# Editing a nanobody against Streptomyces acetyl-CoA synthetase

The target was a sequence from Streptomyces acetyl-CoA synthetase, possibly a single domain of the protein. Its binding site combined β-strands with neighbouring loops rich in small residues.

Target sequence: MTPSSSPRGTTTATPSSGCVAGSATVTHSSGDASVESLCVRSGTTVTVVLEPRSQGSWPQPRSSNPMLALVASSVADGKGGLRVTVRAARIGAASVTWGPENAPLFTLRLSVAAYPVQ

Starting nanobody (VHH): QVQLQESGGGLVQPGSSLRLSCAASGFTFSSSELHWVRQAPGKGPEWVSIIDGSDGDTNYATSVKGRFSISRDNPSKTLYLQMNSLRPEDSAVYYCARLLILAKDGDGFYFRFKYRGQGTQVTVSS

Residues are numbered sequentially along each chain, not by an antibody scheme. Every structure and outcome here was computed, and none was measured in an assay.

In the starting model, the binder's third complementarity-determining region (CDR3) lay alongside a target strand. Binder residues L100, L102 and K104 formed backbone hydrogen bonds with target T27, T25 and S23, respectively. Around this pairing, binder R98, R112 and K114 formed salt bridges with target E51, E36 and D32.

## 1. F113L

With F113L in CDR3, the candidate was predicted to bind more tightly than the starting design. Neither the phenylalanine nor the smaller leucine kept a steady contact with the target, so the contacts did not explain the gain. F113L was carried forward.

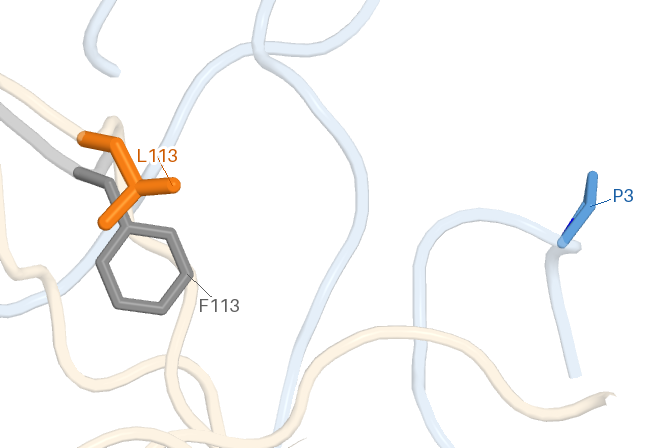
F113L near target P3, with the old side chain in gray, the new one in orange and target residues in blue. Here and below, any dashes link polar atoms that lie close in one sampled model; the text goes by what most predictions agree on, which may be fewer bonds.

## 2. Y110E

The Y110E candidate showed reduced predicted binding compared with the best design so far. This CDR3 tyrosine had rested against target A13, T14, P15 and V20, whereas glutamate touched S16. The binder shifted and found some new contacts, but its E33 lost a hydrogen bond to target T27, and its R112 lost its links to target E36 and S37. A charged side chain probably replaced the broad ring poorly on this largely nonpolar patch. Tyrosine stayed.

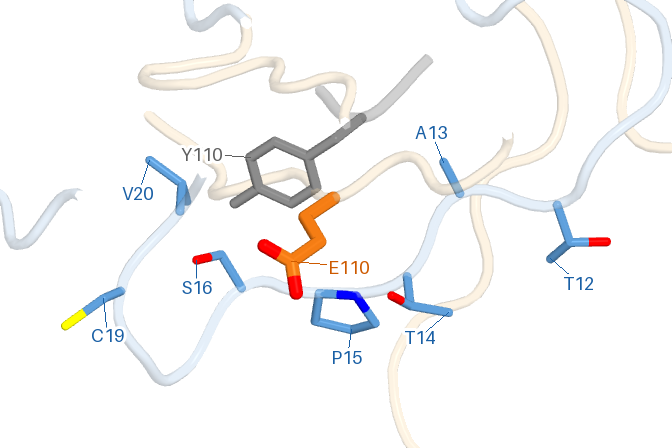
Y110E with target A13, T14, P15, S16 and V20.

## 3. L99R

For L99R, predicted affinity declined sharply. The leucine, early in CDR3, had only grazed target T27, yet with arginine the binder could not be placed with confidence. That faint contact did not explain so large a loss, although a long, charged side chain may have disturbed the shape of CDR3. The edit was dropped.

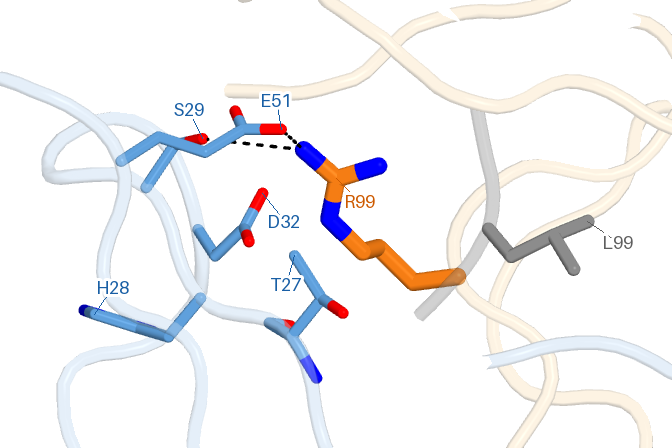
L99R with target T27, H28, S29, D32 and E51.

## 4. R98N

Incorporating R98N was predicted to reduce affinity greatly. At the base of CDR3, arginine had formed a salt bridge with target E51 and a hydrogen bond with target S29. The candidate gave no reliable bound arrangement. Asparagine is shorter and neutral, so it probably lacked both the reach and the charge for this role. Arginine was retained.

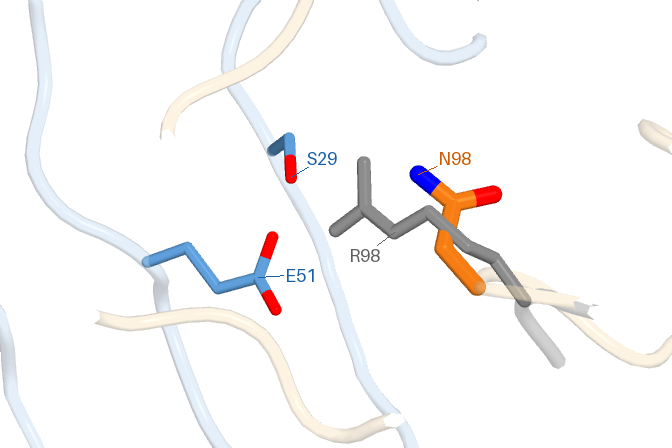
R98N laid onto the earlier design's pose, with target S29 and E51.

## 5. E33I

Carrying E33I, the modelled complex appeared more stable than the best design so far. This CDR1 glutamate had made a hydrogen bond to target T27 and a backbone hydrogen bond to target E51. Isoleucine instead settled against target V49, while the binder shifted and its Y110 lost contact with target A13.

The gain may have come from pairing nonpolar side chains, from removing a negative charge near target E51, or from both. E33I was carried forward alongside F113L.

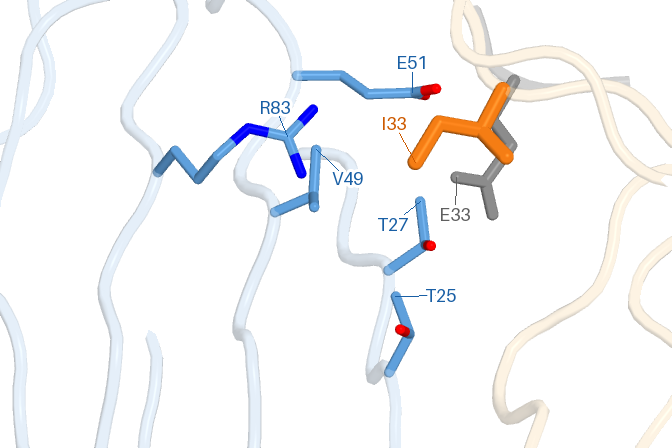
E33I with target T25, T27, V49, E51 and R83.

## 6. K104A

With K104A, binding was expected to stay about level with the best design so far. Alanine preserved this CDR3 position's backbone hydrogen bond to target S23, an interaction that does not directly involve the side chain. The binder moved, bringing its D105 into hydrogen bonding with target S16 and its L113 against target T11, with no clear net benefit. The edit was not kept.

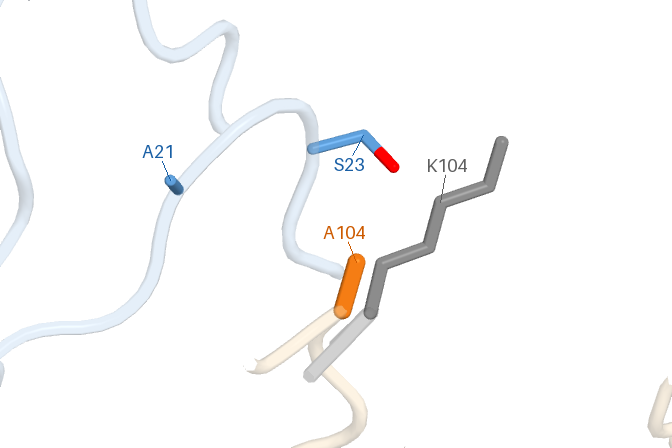
K104A with target A21 and S23.

## 7. K104E

Set side by side, the K104E candidate and the best design so far were predicted to bind about equally. The backbone bond to target S23 survived again, and in the shifted pose binder D105 gained a hydrogen bond to target S16. Since neither removing nor reversing the charge mattered much, position 104 seemed to work mainly through its backbone. Lysine remained.

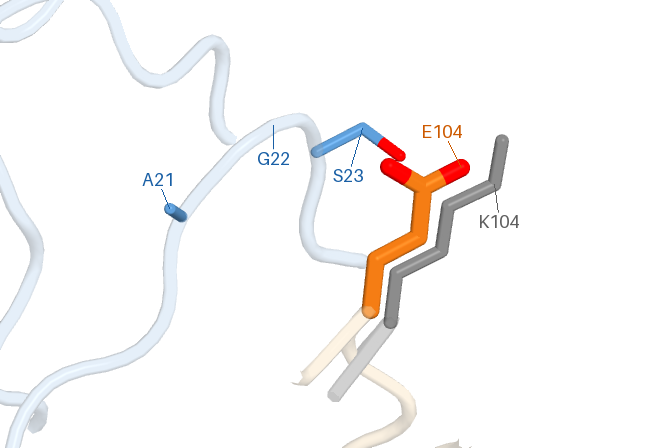
K104E with target A21, G22 and S23.

## 8. Y110E

Y110E, now made in the design containing E33I, again showed reduced predicted binding. Glutamate formed a salt bridge with target R8, but the ring's contacts with target P15 and V20 disappeared, as did the contact between binder D105 and target P15. The new charge pair apparently could not repay the lost packing, and tyrosine was kept.

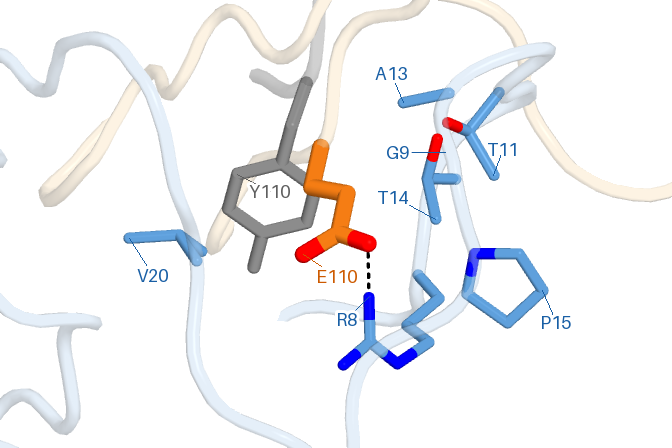
Y110E with target R8, A13, T14, P15 and V20.

## 9. I101N

For I101N, computed affinity fell steeply. Isoleucine sat within the paired stretch of CDR3 and leaned against target E36 and L38. With asparagine, the binder's position became uncertain. A polar amide was probably a poor partner for the leucine and for the nonpolar stem of the glutamate. The edit was discarded.

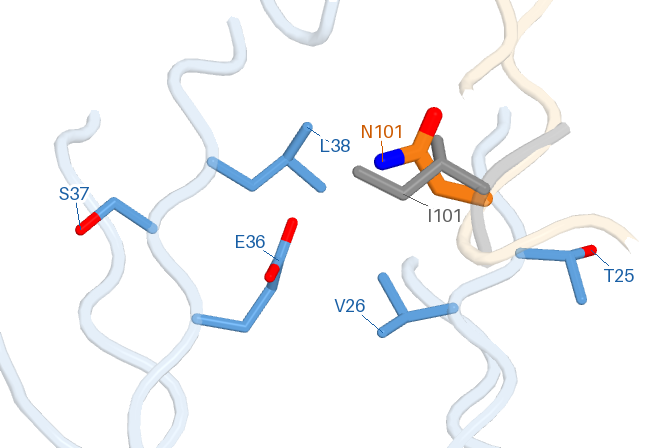
I101N with target V26, E36, S37 and L38.

## 10. R112Y

Introducing R112Y was predicted to weaken binding severely. The CDR3 arginine had formed a salt bridge with target E36 and a hydrogen bond to the backbone of target S37, although it lay near the like charge of target R8. Tyrosine rested against R8 and made neither polar link. The pose also changed, separating binder I101 from target L38. Any relief of repulsion seemed too small to offset these losses, so arginine stayed.

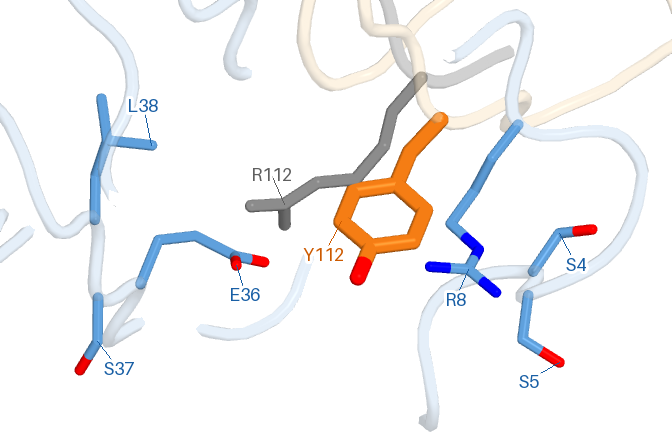
R112Y with target R8, E36, S37 and L38.

## 11. K114M

Carrying K114M, the modelled complex appeared far less stable than the best design so far. Lysine, near the end of CDR3, had both lain against target D32 and formed a salt bridge with it. Methionine touched target D32 and T27 in a shifted pose but offered no charge. Because the two side chains are similar in size, the result pointed to the salt bridge as the valuable part. Lysine was retained.

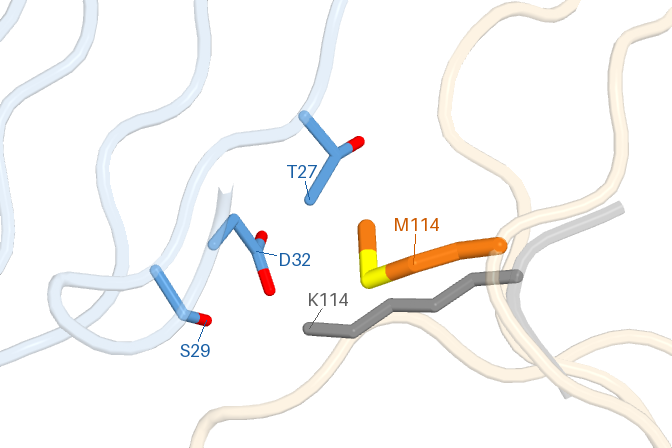
K114M with target T27, S29 and D32.

## 12. A103G

With A103G, binding was expected to increase relative to the best design so far. This CDR3 alanine had nestled against target V20 and A24, whereas glycine only brushed those residues and S23. As the binder shifted, its K104 gained a backbone hydrogen bond with target A21, and its D105 bonded to the backbone and side chain of target S16.

Removing the methyl group may have given CDR3 the room or flexibility to make these neighbouring contacts. A103G was carried forward with F113L and E33I.

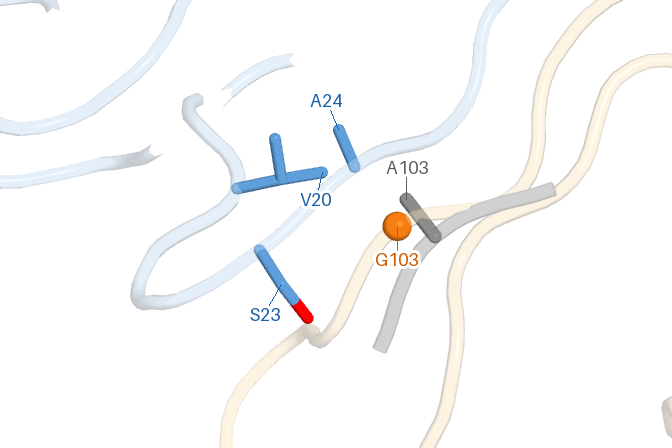
A103G with target V20, S23 and A24.

## 13. I101T

Against the best design so far, the I101T candidate was predicted to bind far more weakly. Isoleucine had contacted target E36 and L38, and with threonine no dependable model of the complex emerged. Threonine keeps isoleucine's β-branching but is smaller and more polar. Together with I101N, this suggested a need for nonpolar bulk. Isoleucine stayed.

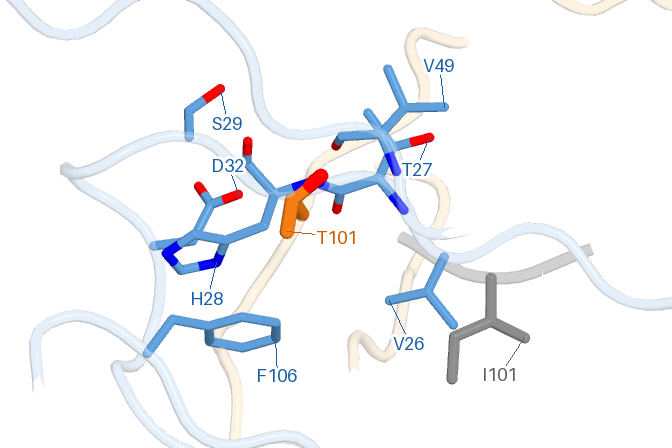
I101T laid onto the earlier design's pose, with target V26, T27, H28, S29 and V49.

## 14. S54N

The S54N candidate showed essentially unchanged predicted binding. In CDR2, serine had hydrogen-bonded to target R83, while asparagine simply lay against it after a shift in pose. Either the hydrogen bond contributed little or the new contact made up for it. The edit was not adopted.

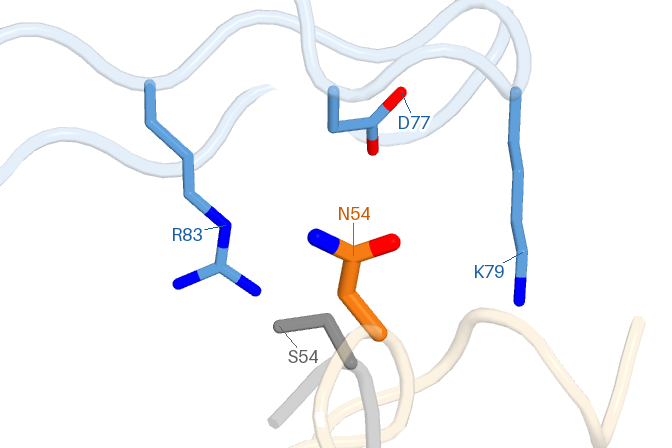
S54N with target D77, K79 and R83.

## 15. G103S

For G103S, predicted affinity declined. Where glycine had made only light contact, serine pressed against target V20 and A24 and hydrogen-bonded to the backbones of target A21 and S23. However, the binder moved and its K104 lost the backbone bond to target A21. Binder D105 gained contact with A21 but parted from target P15 and the backbone of S16.

As with alanine, a side chain here seemed to gain its own contacts at its neighbours' expense. Glycine was kept.

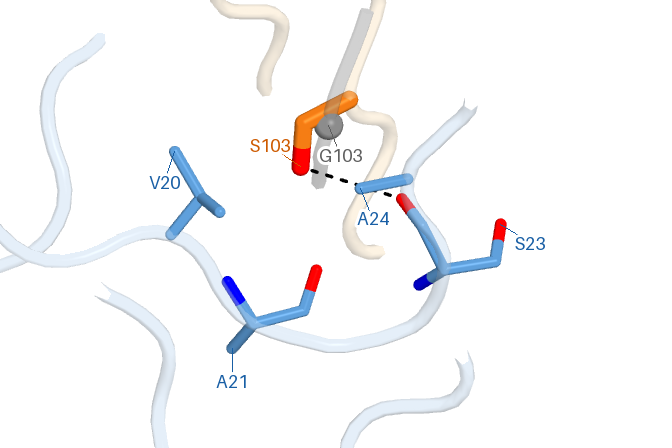
G103S with target V20, A21, S23 and A24.

## 16. L102M

Incorporating L102M was predicted to reduce affinity greatly. Both residues formed the same backbone hydrogen bond from CDR3 to target T25, although the pose shifted. The contacts did not account for the loss. Branched leucine may have supported the paired strand better than the more flexible methionine, and it was retained.

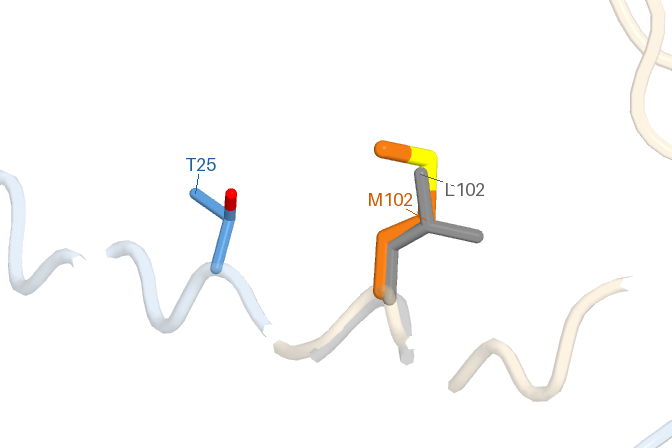
L102M with target T25.

## 17. L100A

Carrying L100A, the modelled complex appeared much less stable than the best design so far. The backbone bond from this CDR3 position to target T27 persisted. In the altered pose, binder K114 gained a hydrogen bond to the backbone of T27, while binder D105 lost one to target S16. This exchange did little to explain the size of the drop, though leucine's bulk may have helped hold CDR3 in place. The edit was dropped.

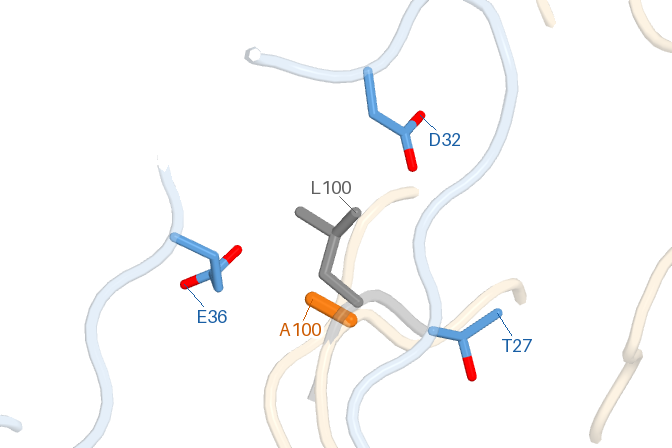
L100A with target T27, D32 and E36.

## The final design

The best design overall combined E33I, A103G and F113L. It was predicted to bind far better than the starting nanobody, and its interface was modelled with confidence.

Final sequence: QVQLQESGGGLVQPGSSLRLSCAASGFTFSSSILHWVRQAPGKGPEWVSIIDGSDGDTNYATSVKGRFSISRDNPSKTLYLQMNSLRPEDSAVYYCARLLILGKDGDGFYFRLKYRGQGTQVTVSS

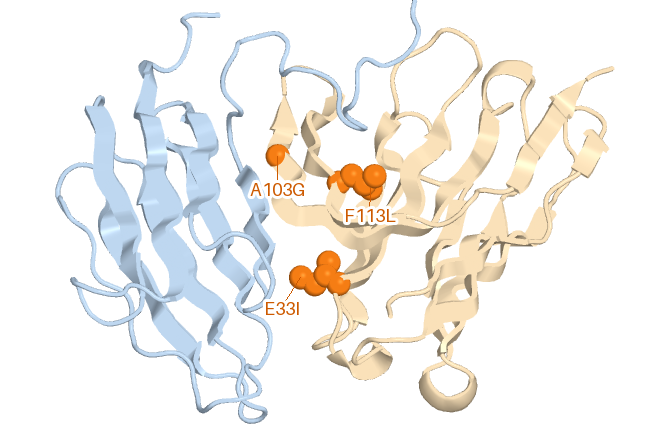
The whole final complex, with the target in pale blue, the binder in pale orange and the side chains that differ from the start as orange spheres.

## What this target wants from a binder

The predictions favored a CDR3 whose backbone at positions 100, 102 and 104 paired with target T27, T25, S23 and A21. Side chains still mattered within that stretch. Leucine was strongly preferred to alanine at binder position 100 and to methionine at 102, whereas 104 tolerated lysine, alanine or glutamate. Binder position 101 favored nonpolar isoleucine against target E36 and L38, and 103 did best with glycine.

Around this core, the predictions favored positive side chains at binder positions 98, 112 and 114, facing target E51, E36 and D32. They also favored tyrosine at binder position 110 against target P15 and V20, and isoleucine at binder position 33 against target V49. Leucine was preferred at binder position 113 for no evident reason, though it touched target T11 in the final model. Binder position 54 accepted serine or asparagine beside target R83.

The changes to avoid, according to these predictions, were neutralizing binder R98, R112 or K114, making position 101 polar, replacing the leucines at 100 and 102, adding a side chain at 103, and placing arginine at 99 or glutamate at 110.